# Substitutions in an antibody Fv against the toxin HicA

The Fv covered a surface of HicA made of a helix, a neighbouring strand and the loop beyond it. This face was rich in lysine and arginine, which offer both charged tips for pairing and long aliphatic stems for packing, and a valine and a methionine added a nonpolar patch on the helix.

HicA sequence: MRKLRDIKGREVVKAFMKTGGVKRKGKGDHINIKMPNGQIITIPESKKIKIGLLKAAIRKAGLTEEEFIELL

Starting Fv: VH: QVQLVQSGAEVKKPGASVKVSCKGSGYTITDYDLHWVRQAPGQRLEWIGEIWPDLGFPYYNQKFKGRVTLTVDISASTAYMELSSLRSEDTAVYYCARYYFDSNYLSYTDVWGQGTLVTVSS VL: DVVMTQSPLSLPVTPGEPASISCRSSQSLVDDYGKIYLNWYLQKPGQSPQLLIYGASNRFSGVPDRFSGSGSGTDFTLKISRVEAEDVGVYYCMQDLEVPYTFGQGTKVEIK

The two are predicted to dock like this:
Amino acid sequence: MRKLRDIKGREVVKAFMKTGGVKRKGKGDHINIKMPNGQIITIPESKKIKIGLLKAAIRKAGLTEEEFIELL
Amino acid sequence: QVQLVQSGAEVKKPGASVKVSCKGSGYTITDYDLHWVRQAPGQRLEWIGEIWPDLGFPYYNQKFKGRVTLTVDISASTAYMELSSLRSEDTAVYYCARYYFDSNYLSYTDVWGQGTLVTVSS
Amino acid sequence: DVVMTQSPLSLPVTPGEPASISCRSSQSLVDDYGKIYLNWYLQKPGQSPQLLIYGASNRFSGVPDRFSGSGSGTDFTLKISRVEAEDVGVYYCMQDLEVPYTFGQGTKVEIK
Repeated sequence: MRKLRDIKGREVVKAFMKTGGVKRKGKGDHINIKMPNGQIITIPESKKIKIGLLKAAIRKAGLTEEEFIELL
Repeated sequence: QVQLVQSGAEVKKPGASVKVSCKGSGYTITDYDLHWVRQAPGQRLEWIGEIWPDLGFPYYNQKFKGRVTLTVDISASTAYMELSSLRSEDTAVYYCARYYFDSNYLSYTDVWGQGTLVTVSS
Repeated sequence: DVVMTQSPLSLPVTPGEPASISCRSSQSLVDDYGKIYLNWYLQKPGQSPQLLIYGASNRFSGVPDRFSGSGSGTDFTLKISRVEAEDVGVYYCMQDLEVPYTFGQGTKVEIK
């Protein structure tokens, strides 16, 4: 089973785009992803993501942690 | 010297597939994204999609989704674009281009391949 | 999709004269930090596109200073202060703010 540690922001952007998210450049290294559920999720692309931020982003995307891991 | 060298021209029948290669040299292919762009005769440049070699992740312009496949062979420093179910309107020069984007907000395509002419005719 | 519209589409010039090319986007190309995602390319006859200007106004390395870019929001301009014979080709604006990335129609600059 995969785990949610050492995930880079770029991997999160990839996972959300695979589910139909549309990327748009934002402030600094941030990428804004408009998800099919209408949510806009902002990810710092160039850094490892703090676990709390990652879990919140996964919930906002409408995914379970297991679904997210399968998209990596 | 950074270069992108593409495979040679192709002549195809409608309904066939074509696979264009793009070999990078002079840089580490996983440090940059690659874009694919085409230009039909007398028409504007059209973005086909991008591939992120570090993650093996392709993203496609919706216009081509279902017909285009982007892949990379990291050990060969070579990216590939395959386009299936070819039609006459797919006749174009196909380019790969290296895409740069950093945290200081610099973004652009700085190195382009020489282009690959794909001709679709009956 | 962000629509990019150039004018003029054809621009005959005499060497030594200035040239000006307009590009308009269907939505703002400025991010929340004030950065502008508008690039200019030149495609010389028989060649691949080459980058001239990035971020609306920054000349790419090796580009002569007779090329300058300006504009913000949805309206952008490329200027060539004194056209040289080697400047002939098709000029494209391009946005890389939001996928799918899109190009203008092109402006063909040619010697009359």

All structures and outcomes were computed rather than measured, with each effect judged by comparing predicted interfaces. Each design was compared with its parent, the best Fv up to that point. Binder residues carry the label VH or VL, and numbering is sequential along each chain rather than following an antibody scheme.

## VL V99T

VL Val99, in CDR-L3, rested against Lys23 on the HicA strand. With V99T, the Fv was predicted to bind far less tightly. The variant had no reliable pose, so its contacts could not be read. Threonine has nearly the shape of valine, which suggested that the added polarity was the difficulty in this parent.

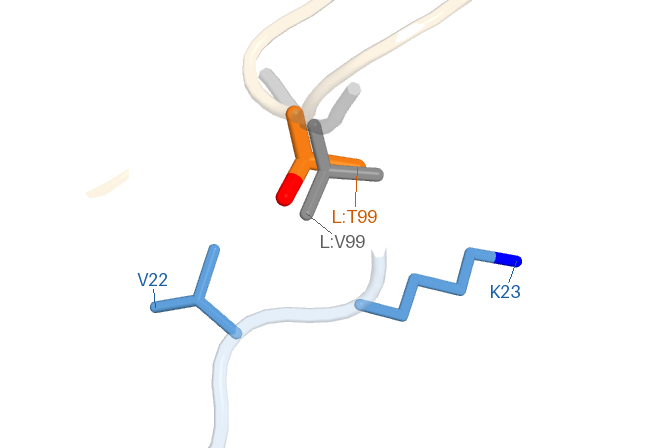
VL V99T laid onto the parent's pose near HicA Val22 and Lys23, with the old side chain gray, the new one orange and target residues blue. Here and below, any dashes link polar atoms that lie close in one sampled model; the text goes by what most predictions agree on, which may be fewer bonds.

## VL E98D

VL Glu98, next door in CDR-L3, lay along HicA Arg24 and formed a salt bridge with it. In the model, the E98D variant engaged HicA much less strongly than the parent did, and its placement was uncertain. Aspartate keeps the charge but is a methylene shorter, so reach probably mattered for both the pairing and the packing.

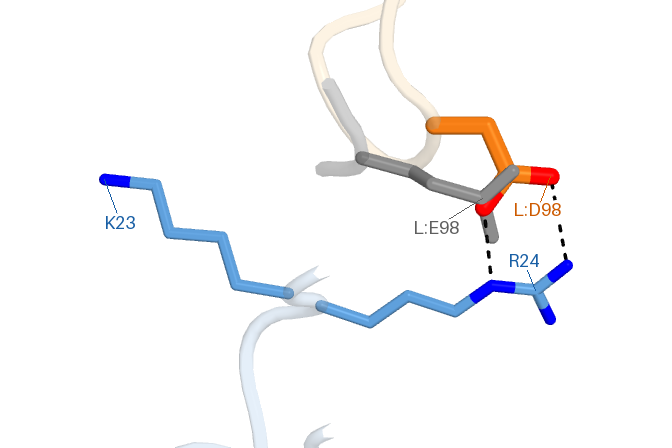
VL E98D beside HicA Lys23 and Arg24.

## VH Y59F

VH Tyr59, in CDR-H2, packed against Met17 on the HicA helix. Removing its hydroxyl with Y59F made predicted binding far worse, and no trustworthy pose emerged. The parent's contacts did not explain this, since phenylalanine retains the ring that could meet the methionine.

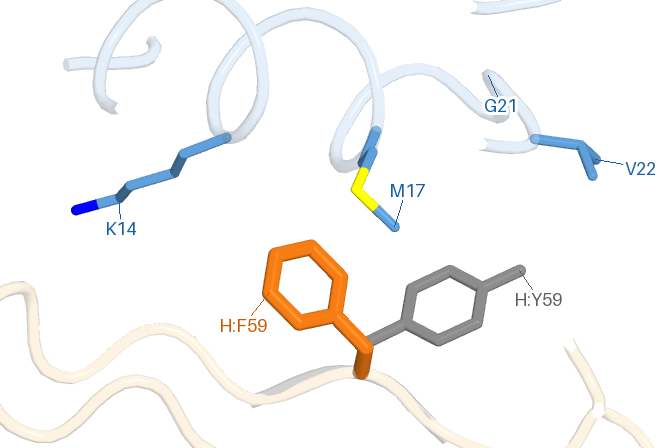
VH Y59F superimposed on the parent's pose, with HicA Lys14, Met17, Gly21 and Val22.

## VL L97D

VL Leu97, in CDR-L3, leaned on HicA Arg24 and Lys25, and its backbone hydrogen-bonded to that of Lys25. Once the Fv acquired L97D, the complex was expected to be much less stable. It could not be modelled with confidence. An acid might seem suited to such basic neighbours, but the leucine probably covered their aliphatic stems, a job that a short, charged side chain does poorly.

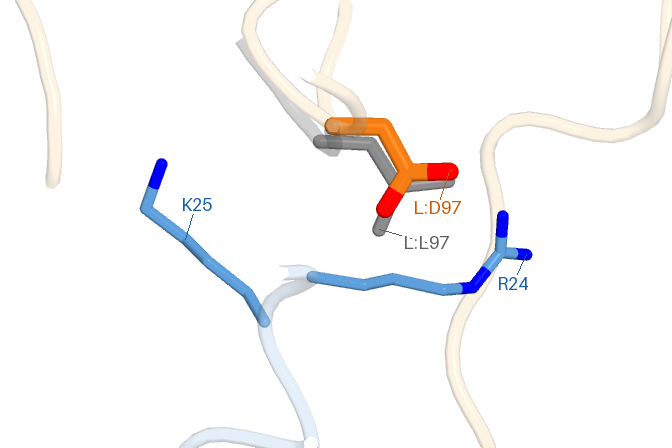
VL L97D placed on the parent's pose next to HicA Arg24 and Lys25.

## VL Y33G

VL Tyr33, in CDR-L1, lay against HicA Lys27 at the end of the strand. With Y33G, which removed the side chain altogether, the modelled Fv held HicA more firmly.

The glycine only grazed Lys27, but VL Asp96 gained a salt bridge to HicA Lys25. Losing the ring, or gaining backbone freedom, may have let the VL loops settle better against the strand. This design became the parent.

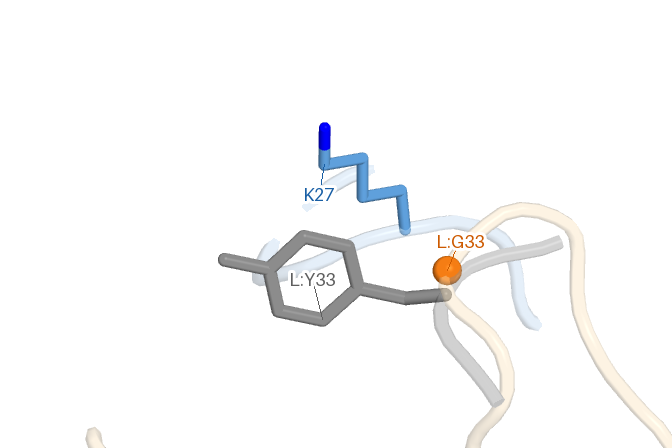
VL Y33G beside HicA Lys27.

## VH T109F

VH Thr109, in CDR-H3, made no consistent contact with HicA. When T109F went in, the parent was outperformed in predicted binding. The phenylalanine had no lasting contact with the target either, so the interface offered no direct explanation. A larger hydrophobic residue might have supported CDR-H3 from within the Fv. The substitution was carried forward with VL Y33G.

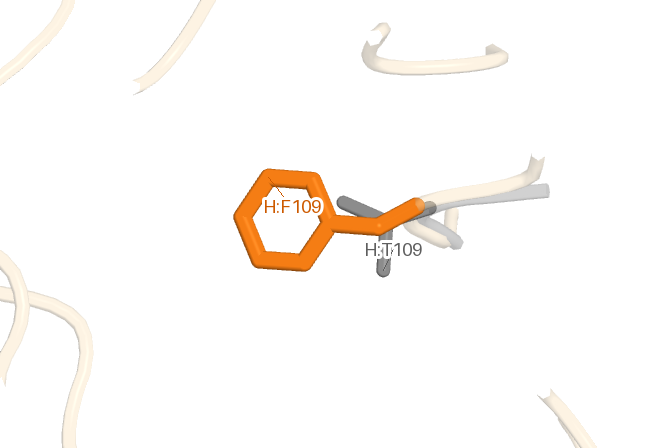
VH T109F, with no HicA residue near enough to be drawn.

## VH W52Y

VH Trp52, in CDR-H2, spread across Arg10, Val13, Lys14 and Met17 of the HicA helix. With W52Y, the Fv appeared in the prediction to bind far less tightly.

Tyrosine still touched Arg10 and Lys14 and added a hydrogen bond to HicA Lys23, but it no longer packed against Val13 or Met17. The new polar contact apparently could not replace the broad indole's coverage of that nonpolar patch.

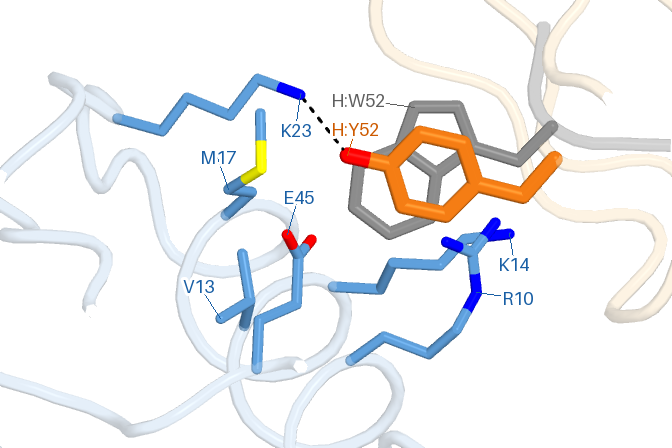
VH W52Y among HicA Arg10, Val13, Lys14, Met17, Lys23 and Glu45.

## VH F57V

VH Phe57, also in CDR-H2, sat against HicA Lys14, Met17 and Lys18, farther along the helix. The F57V variant was computed to engage HicA much less strongly than the parent did. There was no dependable pose to inspect, but a small branched side chain was probably unable to span the methionine and the lysine stems as the ring had.

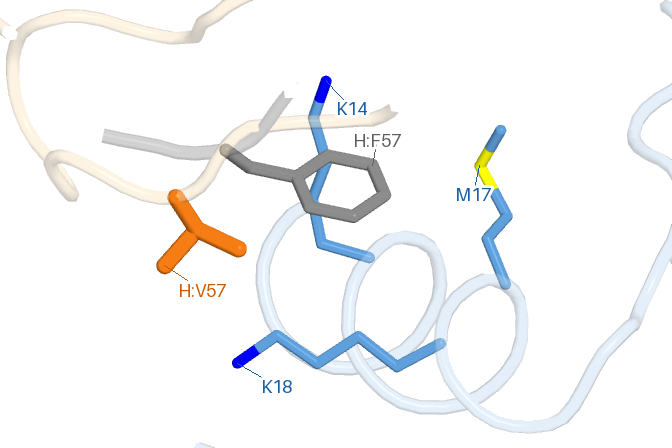
VH F57V with HicA Lys14, Met17 and Lys18.

## VL V99T revisited

In the parent carrying VL Y33G and VH T109F, VL Val99 touched HicA Val22 and Lys23 and made a main-chain hydrogen bond with Lys23. Here V99T made little difference to predicted binding, and the parent was kept.

Threonine preserved that bond and the packing against Lys23, gave up Val22, and added a hydrogen bond to the Lys23 backbone. VL Glu98 also gained a salt bridge to HicA Lys34. These changes may have balanced out, and the improved parent seemed able to absorb a substitution that the starting Fv could not.

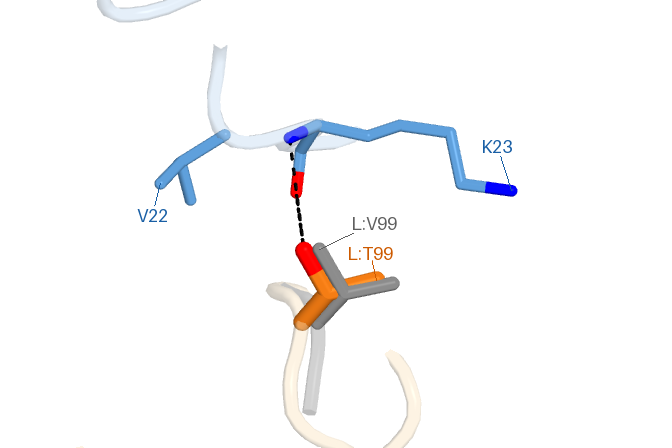
VL V99T beside HicA Val22 and Lys23.

## VH E50L

VH Glu50, in CDR-H2, formed a salt bridge with HicA Lys23. With E50L in place, the complex was predicted to be far less stable, and the Fv found no convincing position on the target. Leucine cannot pair with the lysine's ammonium group, so the likely cost was a positive charge left without a partner at the interface.

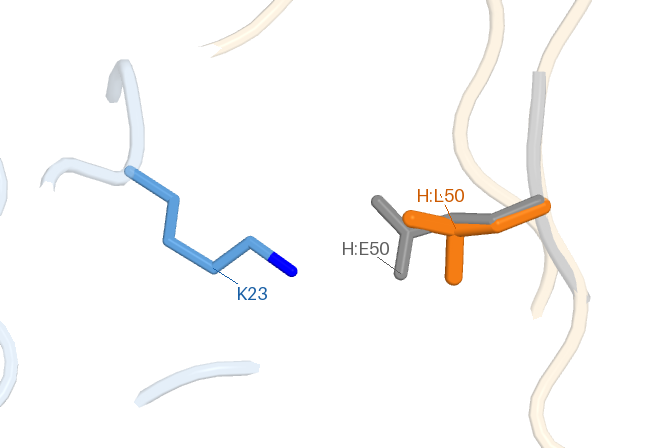
VH E50L overlaid on the parent's pose near HicA Lys23.

## VH F101K

VH Phe101, in CDR-H3, packed against HicA Lys25. With F101K, the Fv held HicA more firmly in the model.

The new lysine formed a salt bridge with HicA Glu45, an acidic loop residue on this otherwise largely basic surface, and VH Ser107 gained a hydrogen bond to Lys25. These polar partners plausibly suited the spot better than the ring had. The substitution joined VL Y33G and VH T109F in the parent.

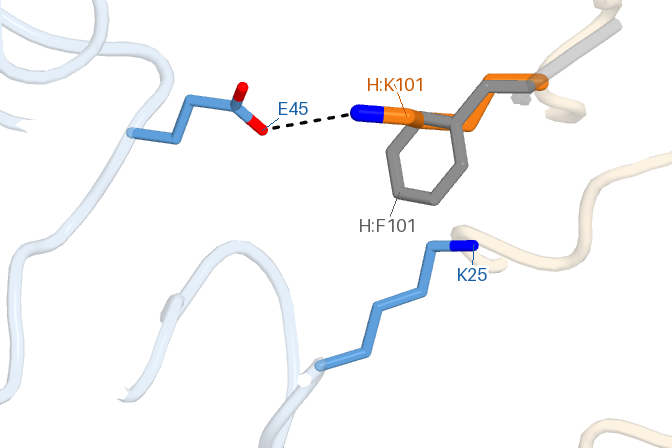
VH F101K with HicA Lys25 and Glu45.

## VL Y37W

VL Tyr37, in CDR-L1, flanked HicA Lys25 and hydrogen-bonded to the backbone of Gly26. The Y37W variant was predicted to engage HicA about as strongly as the parent did.

Tryptophan kept the packing but not the hydrogen bond, and Lys25 lost its links to VH Ser107 and the VL Asp96 carboxylate. The larger ring may have compensated, although the contacts alone would have suggested a loss. The tyrosine was retained.

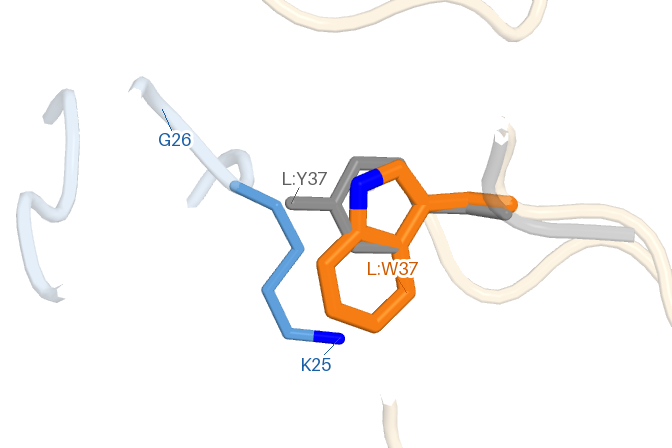
VL Y37W next to HicA Lys25 and Gly26.

## VL V99F

VL Val99 still lay against HicA Val22 and Lys23, with its main chain bonded to that of Lys23. Enlarging it with V99F made computed binding far worse.

Phenylalanine kept only the packing against Lys23, and the disturbance reached the other chain. VH Trp52 left HicA Lys14 and Met17 and picked up Ile31, VH Phe57 lost HicA Lys18, and VH Tyr59 met HicA Lys23. VH Asp33 also came close to the like charge of HicA Glu45. The ring was probably too bulky for the site and shifted the Fv on the helix.

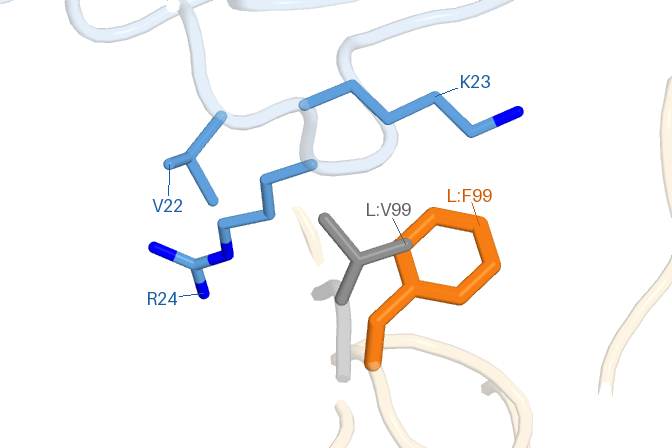
VL V99F beside HicA Val22, Lys23 and Arg24.

## VL V99T once more

Threonine was then tried in the parent that included VH F101K, where VL Val99 had the same contacts with HicA Val22 and Lys23. With V99T, the complex was expected to be about as stable as before.

Again the threonine traded Val22 packing for an extra hydrogen bond to the Lys23 backbone, and VL Glu98 paired with HicA Lys34. VH Tyr59 also bonded to the backbone of HicA Gly21. A valine-sized residue seemed to preserve the main-chain pairing that phenylalanine had broken, but it offered no clear gain, and valine stayed.

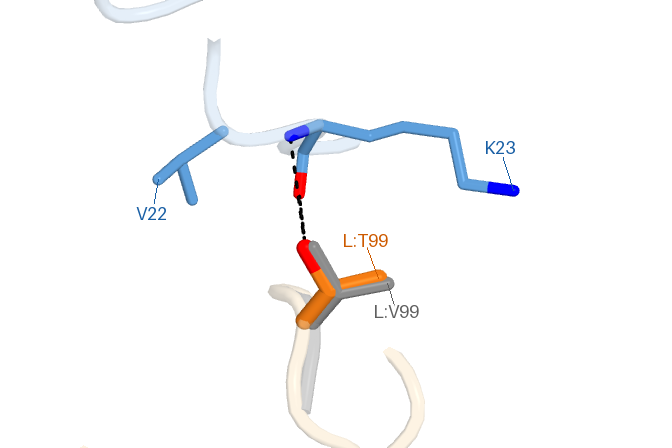
VL V99T shown against HicA Val22 and Lys23.

## VL D96W

VL Asp96, in CDR-L3, met HicA Lys25 through both a backbone hydrogen bond and a salt bridge. With D96W, the modelled Fv held HicA less firmly.

Tryptophan merely packed against the lysine. VH Ser107 lost its hydrogen bond to the same residue, while VL Asp31 and VL Glu98 came away from HicA Gly26 and Val22, respectively. The indole likely both removed a countercharge and crowded its neighbours.

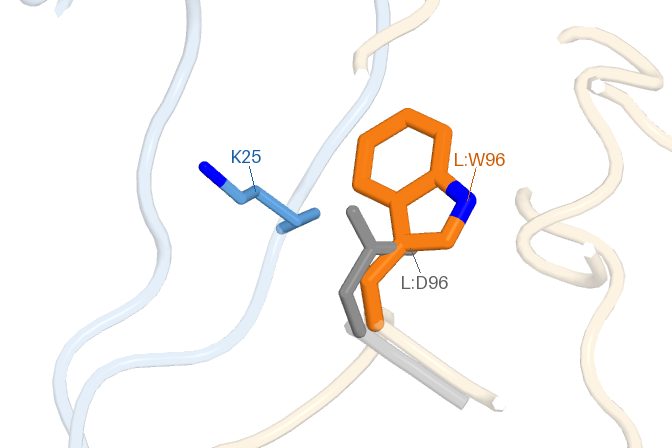
VL D96W next to HicA Lys25.

## VL L97F

VL Leu97 still covered HicA Arg24 and Lys25 and paired with the Lys25 backbone. When L97F went in, the parent was roughly matched in predicted binding, and it was not replaced. Phenylalanine reproduced the leucine's contacts. Taken with the aspartate result, this suggested that the position needed a nonpolar side chain but allowed some latitude in shape.

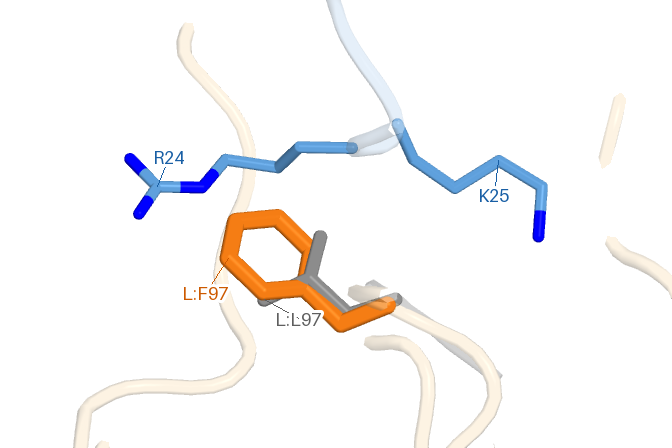
VL L97F with HicA Arg24 and Lys25.

## The Fv with VL Y33G, VH T109F and VH F101K

The best design overall carried these three substitutions. It was predicted to bind far better than the starting Fv, and its interface was modelled with confidence.

Final Fv: VH: QVQLVQSGAEVKKPGASVKVSCKGSGYTITDYDLHWVRQAPGQRLEWIGEIWPDLGFPYYNQKFKGRVTLTVDISASTAYMELSSLRSEDTAVYYCARYYKDSNYLSYFDVWGQGTLVTVSS VL: DVVMTQSPLSLPVTPGEPASISCRSSQSLVDDGGKIYLNWYLQKPGQSPQLLIYGASNRFSGVPDRFSGSGSGTDFTLKISRVEAEDVGVYYCMQDLEVPYTFGQGTKVEIK

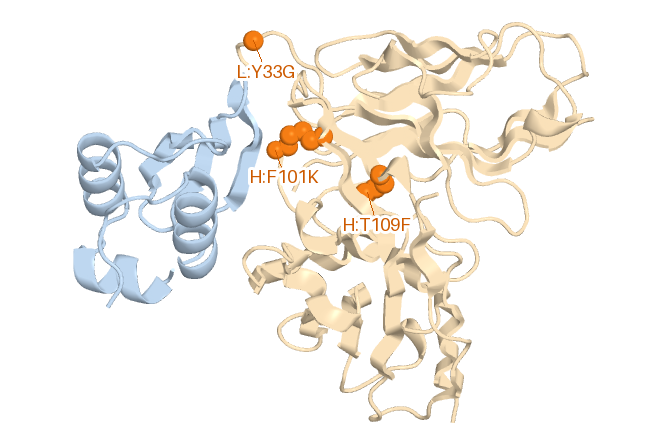
The whole final complex, with HicA pale blue, the Fv pale orange and the side chains that differ from the start as orange spheres.

## What HicA wanted from a binder

On the helix, the predictions favored broad aromatic side chains around HicA Met17: tryptophan at VH 52, phenylalanine at VH 57 and tyrosine, hydroxyl included, at VH 59. VH Asp33 and VH Asp54 paired with HicA Arg10, and VH Leu55 packed nearby, although none of these was varied.

Along the strand, they favored an acid of sufficient reach for each central basic residue: VH Glu50 for HicA Lys23, VL Glu98 for HicA Arg24 and VL Asp96 for HicA Lys25. Main-chain pairing by CDR-L3 went with leucine or phenylalanine at VL 97 and a compact residue at VL 99, where valine was safest and threonine was tolerated only in the improved parents. Either tyrosine or tryptophan served at VL 37. The models also preferred lysine at VH 101 facing HicA Glu45, glycine at VL 33 and, for unclear reasons, phenylalanine at VH 109.

The changes to avoid, by these predictions, were trimming the aromatics on the helix, shortening or removing the paired acids, putting an acid at VL 97 simply because the target is basic, and forcing bulk into VL 96 or VL 99.